Designing a minibinder for a DUF1311 domain-containing protein

How can a small protein hold on to a helical surface where charged and greasy side chains lie intermixed? Charges that become buried need partners to make up for the water they lose, while leucines, alanines and tyrosine rings need a close fit. This is the problem posed by our target, a DUF1311 domain-containing protein from Betaproteobacteria. All structures and effects on binding here are computed, and none has been tested by experiment.

Target sequence: MQACHDKADTQYDMNRCAGQDYELAERALNQVYRAVLARHAEDALLVQKLRAAQAAWLRWRAAELAALYPEHDKRFAYGSVYPMCQAAVQAGLMRERTAQLRRWLDGVKEGDVCSGSLPLKP

Starting binder, 85 residues: MNEEIEFDFDGNGAGVSLTIDELITYFQQSYPVKMWDEEDKKKNPEAFELSEKLLEKYKKYKEGDPELAKEIVEILKEFIKKVRA

Predicted starting complex, target first:
């Protein structure tokens, strides 16, 4: 991320850098999601609910982006920065979701009475 | 139109169930190909061509050709592979 921006001189370059960061965030999210499903594979009910939650999160992300950028003509309404800006927003949302999902791998401390079915830290 | 399909974004065996409409929304938001300039298109001409094919098939799918759902999924997978290469 930083190295790409150090070489970026144009809006085209900046858009490409943001796209690269988006791809890193998406890969990290998909990797943690896969790991969570694998970690809990013997709990079919939990897997069903986690898959449903992920689908709902994707739908929420789509709606959030639509609210941030409601105008149809993106270039006219938001300019040439739009690809960079929307990619950065999505990368941030994906990193937040990744952190939420990582709890299903890392677990939570004993004594957190509101953790539900989250695993305990070893 | 309300039928959900399994889509695996990484090809790694873990996906989500979405409708074709929702999958196309994901595509359009994650890859704003309409904003691609000539440098973008030259960098990834196969991806650009796949994006045009994808939207053409989606238009026909919406016109009442549900058999295109599988093809739409495969085109999107190919597109993602090309842009991530």
């Amino acid at each position: 991320m930083q190295a790409c921006h150090d070489k970026a001189d144009t809006q085209y370059d900046m858009n490409r850098c943001a796209g690269q960061d988006y791809e890193l965030a998406e890969r990290a999210l998909n990797q943690v999601y896969r790991a969570v499903l694998a970690r809990h594979a013997e709990d079919a009910l939990l897997v069903q609910k986690l898959r449903a939650a992920q689908a709902a999160w994707l739908r929420w992300r789509a709606a959030e982006l639509a609210a941030l950028y409601p105008e149809h003509d993106k270039r006219f309404a938001y300019g040439s920065v739009y690809p960079m800006c929307q990619a950065a927003v999505q990368a941030g949302l994906m990193r937040e979701r990744t952190a939420q999902l990582r709890r299903w791998l890392d677990g939570v401390k004993e004594g957190d009475v509101c953790s539900g079915s989250l695993p305990l830290k070893p | 139109m309300n039928e959900e399909i399994e889509f695996d974004f990484d090809g790694n065996g873990a996906g989500v169930s979405l409708t074709i409409d929702e999958l196309i929304t994901y595509f359009q938001q994650s890859y704003p190909v309409k904003m691609w300039d000539e440098e973008d298109k030259k960098k990834n001409p196969e991806a650009f061509e796949l994006s045009e094919k994808l939207l053409e098939k989606y238009k026909k799918y919406k016109e009442g050709d549900p058999e295109l759902a599988k093809e739409i999924v495969e085109i999107l997978k190919e597109f993602i592979k090309k842009v991530r290469a």

Every substitution is in the binder. Each round is compared with the baseline, the best design so far, which changes only when a variant comes out ahead.

Round 1. Gln29, in the binder's first helix, rests against target Ala62 and hydrogen-bonds to its backbone, while its own backbone bonds to target Gln90. What does Gln29→Arg do?

Result: It comes out far behind in the prediction, with no reliable binding arrangement. Arginine is probably too long for a spot where glutamine just reaches the target's backbone.

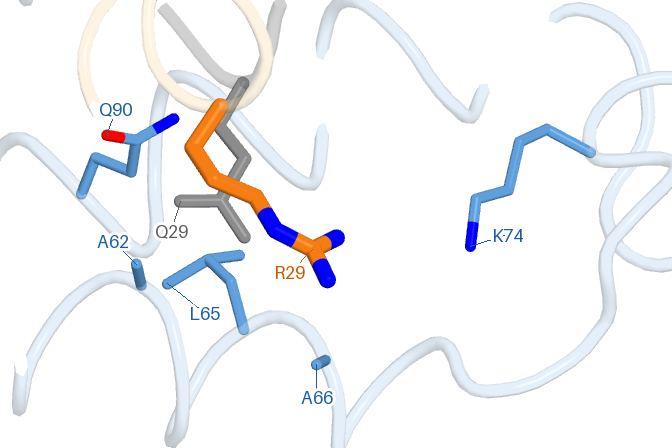
Gln29→Arg near target Ala62, Leu65 and Gln90, with the old side chain gray, the new one orange and target residues blue. In every panel, a dashed line is a polar contact in that particular model; only those that persist from model to model count as bonds in the text.

Round 2. Tyr26, on the same helix, hydrogen-bonds to target Glu26. How does Tyr26→Phe fare?

Result: The prediction puts it far behind, and the binder's placement becomes uncertain. Only the hydroxyl is removed, so its bond to the carboxylate likely matters.

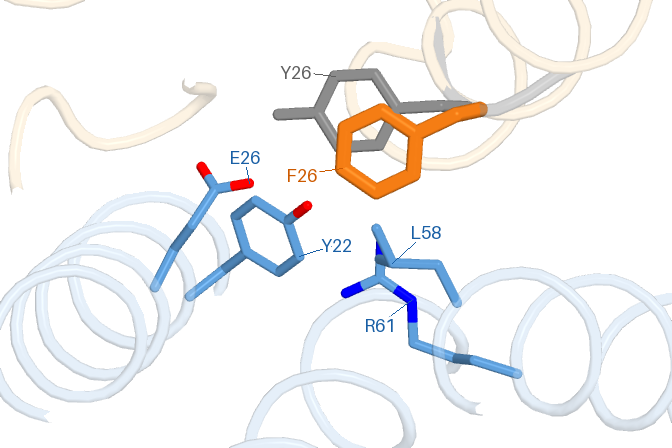
Tyr26→Phe, laid onto the baseline's pose, with target Tyr22, Glu26, Leu58 and Arg61.

Round 3. Arg84, in the binder's third helix, forms a salt bridge with target Glu26. What follows from Arg84→Asn?

Result: This variant also falls far behind in the prediction, without a dependable model of the complex. Short, neutral asparagine presumably cannot replace the charge pairing.

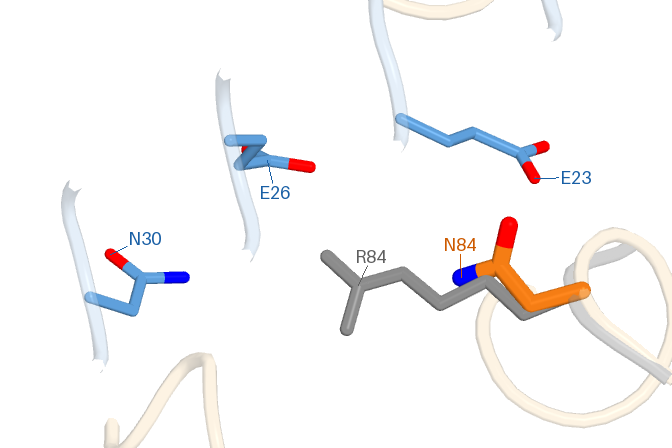
Arg84→Asn, laid onto the baseline's pose, with target Glu23, Glu26 and Asn30.

Round 4. Leu18, on the binder's second strand, only grazes target Ala55, Leu58 and Arg59. What is the effect of Leu18→Phe?

Result: It comes out far behind, and the prediction finds no convincing way to dock it. A rigid ring may crowd the interface or the binder's own fold.

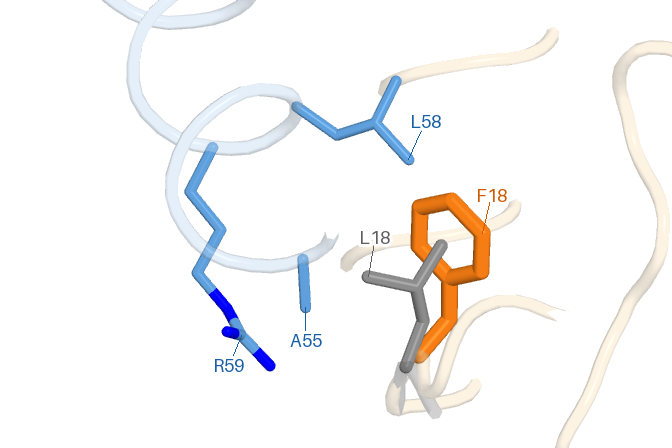
Leu18→Phe, laid onto the baseline's pose, with target Ala55, Leu58 and Arg59.

Round 5. Glu39, in a binder loop, lies against target Tyr12. How does Glu39→Lys compare?

Result: Lysine comes out ahead in the prediction and joins the baseline. It leans on target Tyr12 as glutamate did, so the contacts do not explain the gain.

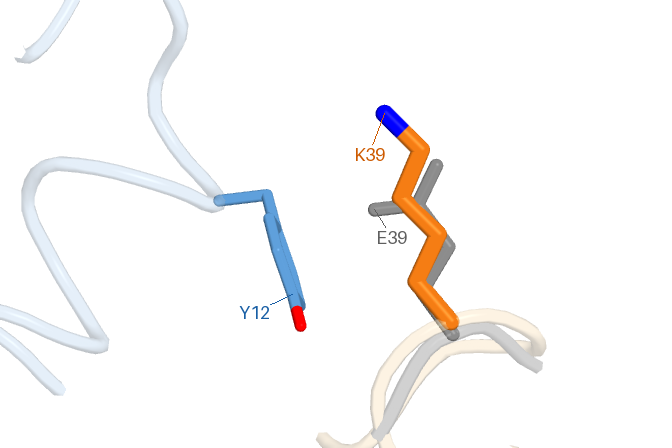
Glu39→Lys beside target Tyr12.

Round 6. Binder loop residue Asp10 hydrogen-bonds to target Asn30, and Gln29 still bonds to target Ala62. In the first helix, Pro32 touches target Pro83, and Met35 covers target Lys74, Arg75, Tyr82 and Pro83. What happens with Asp10→Gly, Gln29→Glu, Pro32→Ala and Met35→Gln together?

Result: The set lands far behind in the prediction, with no trustworthy placement. Glutamate cannot donate glutamine's hydrogen bond and glycine has no side chain, but the blame cannot be divided.

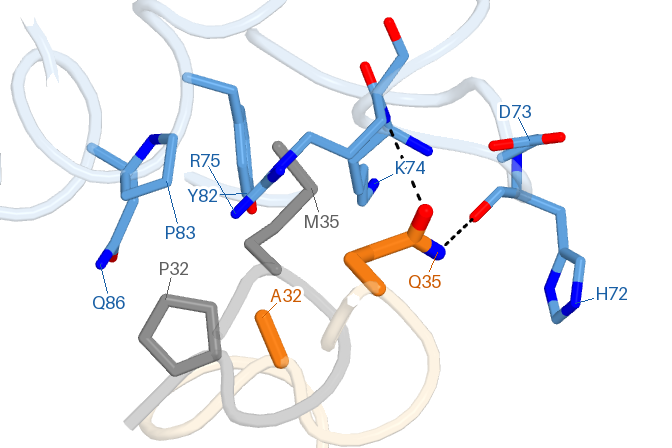
Met35→Gln and Pro32→Ala near target Lys74, Arg75, Tyr82 and Pro83.

Round 7. Ser17, on the second strand, hydrogen-bonds through its backbone to target Arg59. What does Ser17→Val change?

Result: It comes out about level in the prediction, so the baseline stays. Valine brushes target Ala55 and Arg59, and binder Glu4 loses its salt bridge to that arginine. Valine's liking for strands may offset the weakened contacts.

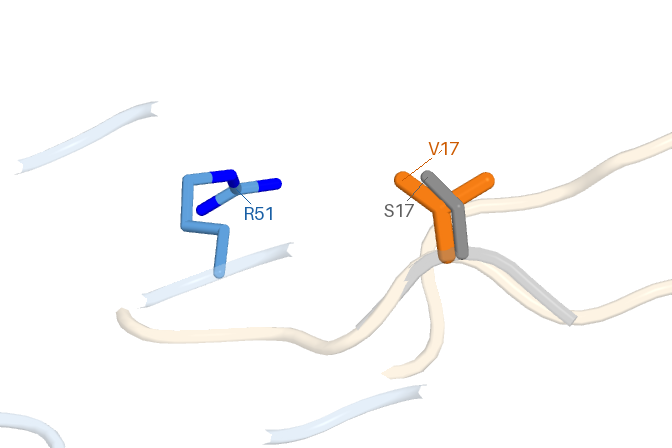
Ser17→Val with target Arg51.

Round 8. Pro32 touches target Pro83, while Trp36, further along the first helix, has no lasting target contact. How do Pro32→Ala and Trp36→Tyr fare together?

Result: The pair comes out ahead in the prediction, and both are kept. Ala32 loses contact, but Tyr36 settles against target Arg75 and Pro83 and hydrogen-bonds to target Arg75 and Gly79, displacing most of binder Met35's contacts. Binder Ser30 and Tyr31 gain hydrogen bonds to target Gln90 and Glu26, respectively. The helix may sit better, though neither substitution can be credited alone.

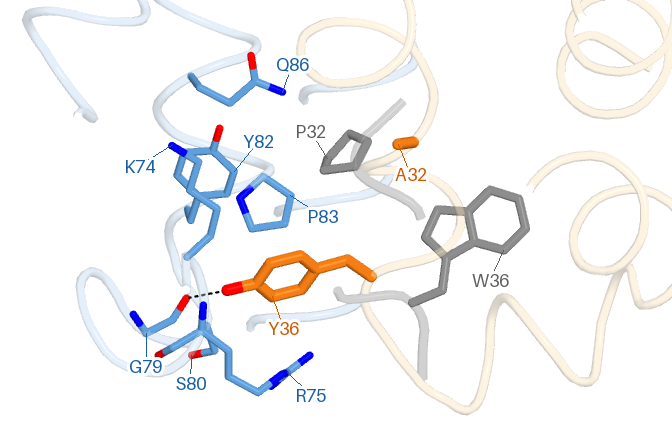
Trp36→Tyr and Pro32→Ala near target Arg75, Gly79, Tyr82 and Pro83.

Round 9. Ala14, in a binder loop, nestles against target Tyr33 and Arg34. Val16, on the second strand, meets target Tyr33, Gln54 and Leu58. What comes of Ala14→Arg with Val16→Thr?

Result: The prediction leaves them far behind. Arg14 makes only glancing contacts, Thr16 touches target Ala55 and Leu58 but leaves Tyr33, and binder Ser17 loses its backbone bond to target Arg59. A bulky positive residue near target arginines, a hydroxyl in a greasy patch, or both could be responsible.

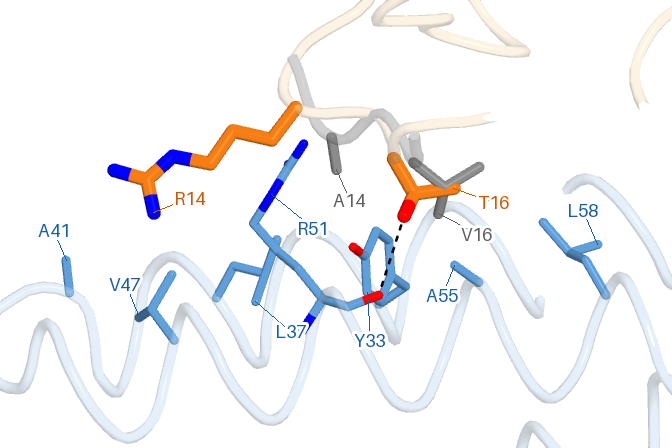
Val16→Thr and Ala14→Arg among target Tyr33, Leu37, Arg51, Ala55 and Leu58.

Round 10. Phe9, in a binder loop, presses on target Leu58. What does Phe9→Leu do?

Result: Leucine comes out ahead in the prediction and is carried forward. It touches target Asn30 and Leu58 only lightly. Binder Asp10 gives up its hydrogen bond to target Asn30 but now lies against Arg34, and binder Ala14 reaches target Asn30. A smaller, still hydrophobic side chain may let the loop settle closer.

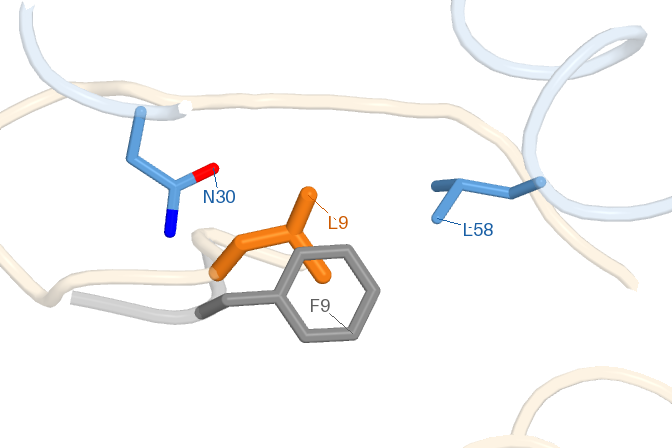
Phe9→Leu with target Asn30 and Leu58.

Round 11. Glu4, on the binder's first strand, pairs with target Arg59, and Ala14 meets target Asn30, Tyr33 and Arg34. Val33, in the first helix, touches target Gly19 and Pro83, and loop residue Asp37 touches target Tyr12. What about Glu4→Gln, Ala14→Leu, Val33→Ile and Asp37→Glu together?

Result: They come out far behind in the prediction, which cannot place the binder with confidence. Losing a charge or enlarging the other side chains could each contribute.

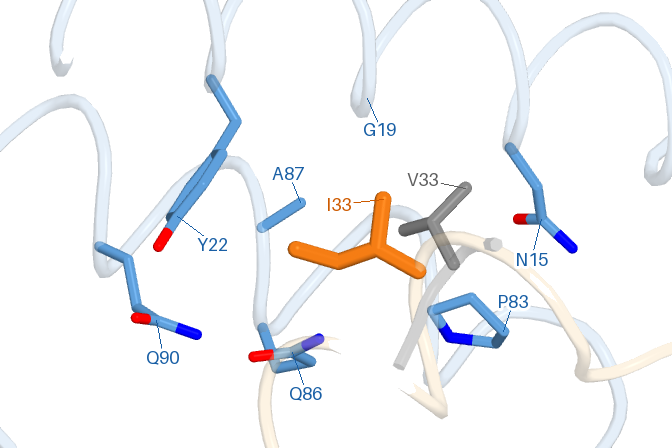
Val33→Ile near target Gly19, Tyr22, Pro83 and Gln86.

Round 12. Ala14 still sits against target Asn30, Tyr33 and Arg34. How does Ala14→Val fare alone?

Result: Even this small addition falls far behind in the prediction. Valine reaches target Leu37 but leaves Asn30, and binder Asp10 no longer rests on target Arg34. Extra bulk probably shifts the loop, which would also fit the rounds with arginine and leucine here.

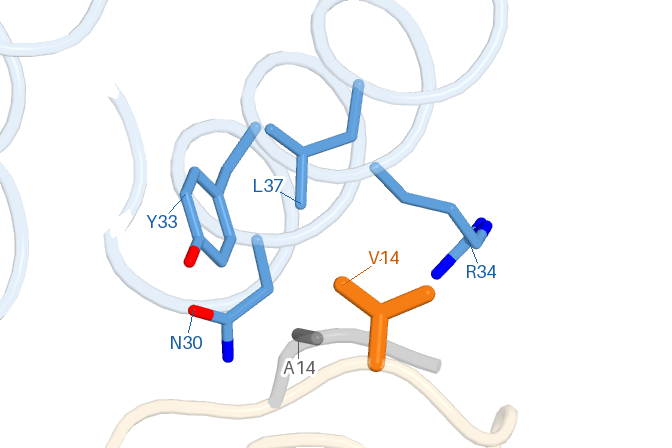
Ala14→Val with target Asn30, Tyr33, Arg34 and Leu37.

Round 13. Glu6, on the first strand, forms a salt bridge with target Arg51, and Glu22, in the first helix, forms one with target Arg59. Leu18 lies against target Ala55 and Arg59, while loop residue Lys43 hydrogen-bonds to target Tyr12 close to the like-charged Arg16. What follows from Glu6→Tyr, Leu18→Thr, Glu22→Ala and Lys43→Leu?

Result: The combination ends far behind in the prediction, with no clear binding arrangement. Stripping acidic partners from the target's arginines is a plausible cause, but no substitution is isolated.

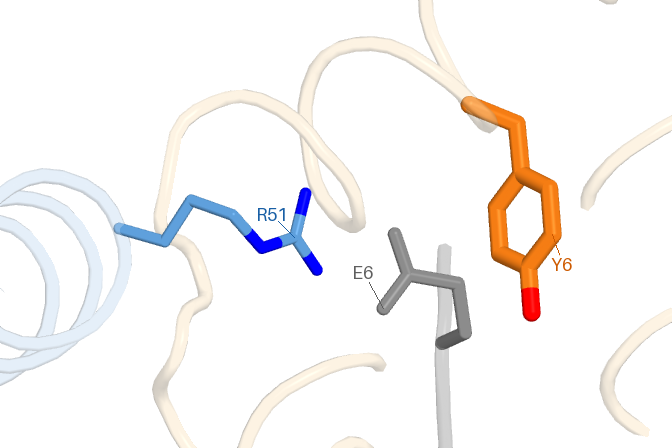
Glu6→Tyr, laid onto the baseline's pose, with target Arg51.

Round 14. Glu6 pairs with target Arg51, and Ser17's backbone bonds to target Arg59. Loop residue Asp40 hydrogen-bonds to target Tyr12 and pairs with target Arg16, while Ile80, in the third helix, has no regular target contact. How do Glu6→Asp, Ser17→Val, Asp40→Phe and Ile80→Lys fare?

Result: Together they come out ahead in the prediction and enter the baseline. Asp6 keeps the salt bridge and Val17 the backbone bond, while Phe40 and Lys80 stay out of steady contact. Binder Asp37 gains a hydrogen bond to target Tyr12 and binder Tyr36 reaches target Lys74, but Glu4 loses its bridge to target Arg59. Valine alone made little difference earlier, and these mixed changes do not reveal the source of the gain.

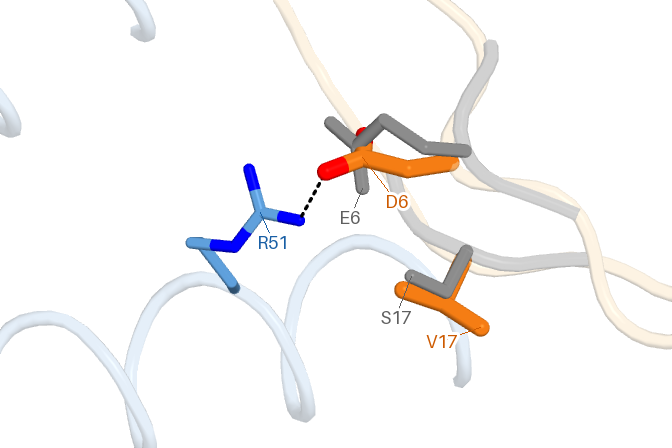
Ser17→Val and Glu6→Asp with target Arg51.

Round 15. Asp10 forms a salt bridge with target Arg34, and Gln29 bonds to the backbone of target Ala62. In the first helix, Lys34 pairs with target Glu23, and Tyr36 lies on target Lys74, Tyr82 and Pro83. What happens with Asp10→Ser, Gln29→Val, Lys34→His and Tyr36→Val?

Result: This variant comes out far behind in the prediction. Ser10 only skims the target, Val29 touches target Ala62 without the hydrogen bond, His34 trades the salt bridge for a hydrogen bond, and Val36 retains only target Pro83. The losses probably add up.

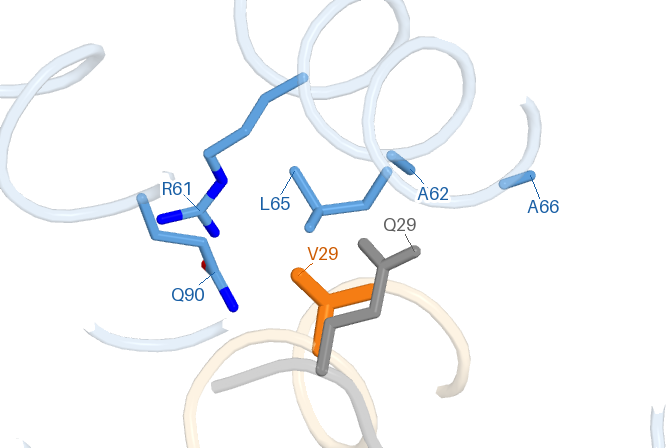
Gln29→Val near target Arg61, Ala62, Leu65 and Gln90.

Round 16. Leu9 now rests on target Leu58. What does Leu9→Ser do?

Result: The prediction places serine far behind. It has no persistent target contact, binder Ala14 leaves target Asn30, and binder Tyr36 leaves target Lys74. With leucine ahead of both phenylalanine and serine, the position seems to suit a medium-sized hydrophobic residue.

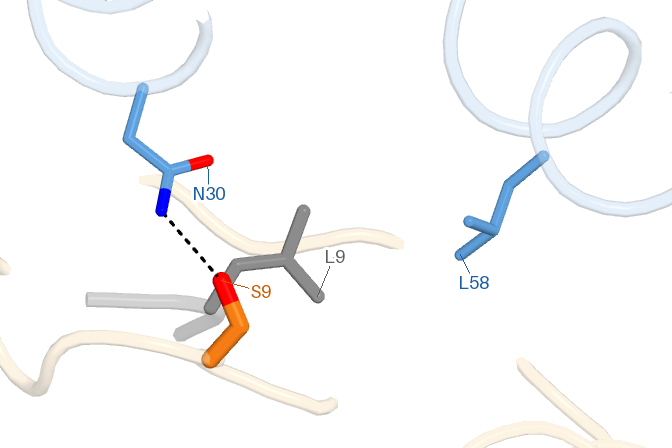
Leu9→Ser with target Asn30 and Leu58.

The best design is the baseline from round 14, which comes out far ahead of the start in the prediction and has a confidently modeled interface. It carries Glu6→Asp, Phe9→Leu, Ser17→Val, Pro32→Ala, Trp36→Tyr, Glu39→Lys, Asp40→Phe and Ile80→Lys.

Final sequence: MNEEIDFDLDGNGAGVVLTIDELITYFQQSYAVKMYDEKFKKKNPEAFELSEKLLEKYKKYKEGDPELAKEIVEILKEFKKKVRA

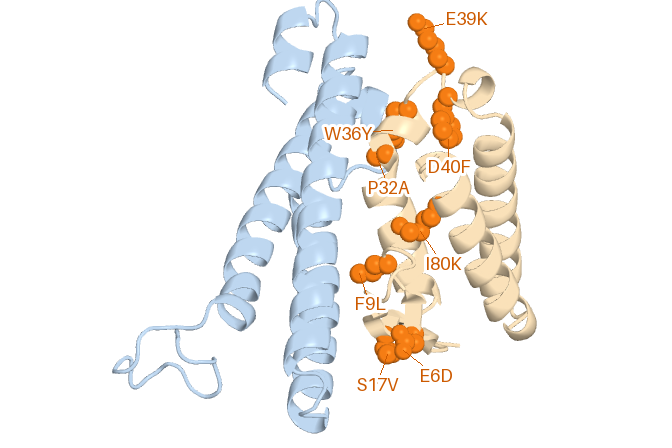
The final complex, with the target pale blue, the binder pale orange and side chains that differ from the start as orange spheres.

What does this target want from a binder? Around target Tyr33 and Leu58, the predictions favor closely fitted nonpolar residues: leucine at binder position 9, alanine at 14 and valine at 16. They also favor hydrogen-bond donors, with binder Tyr26 facing target Glu26 and binder Gln29 facing the backbone of target Ala62. Binder Arg84 is worth keeping, although its salt bridge is not among the final model's contacts.

On evidence from combined substitutions, the predictions also favor acids at binder positions 6, 10 and 22, facing target Arg51, Arg34 and Arg59, lysine at 34 for target Glu23, and tyrosine at 36 against target Tyr82 and Pro83. Beside target Tyr12, they prefer lysine to glutamate at binder position 39. They argue against extra bulk at binder positions 14, 18 and 29, a small polar residue at 9, and removing the binder groups that pair with target Glu26.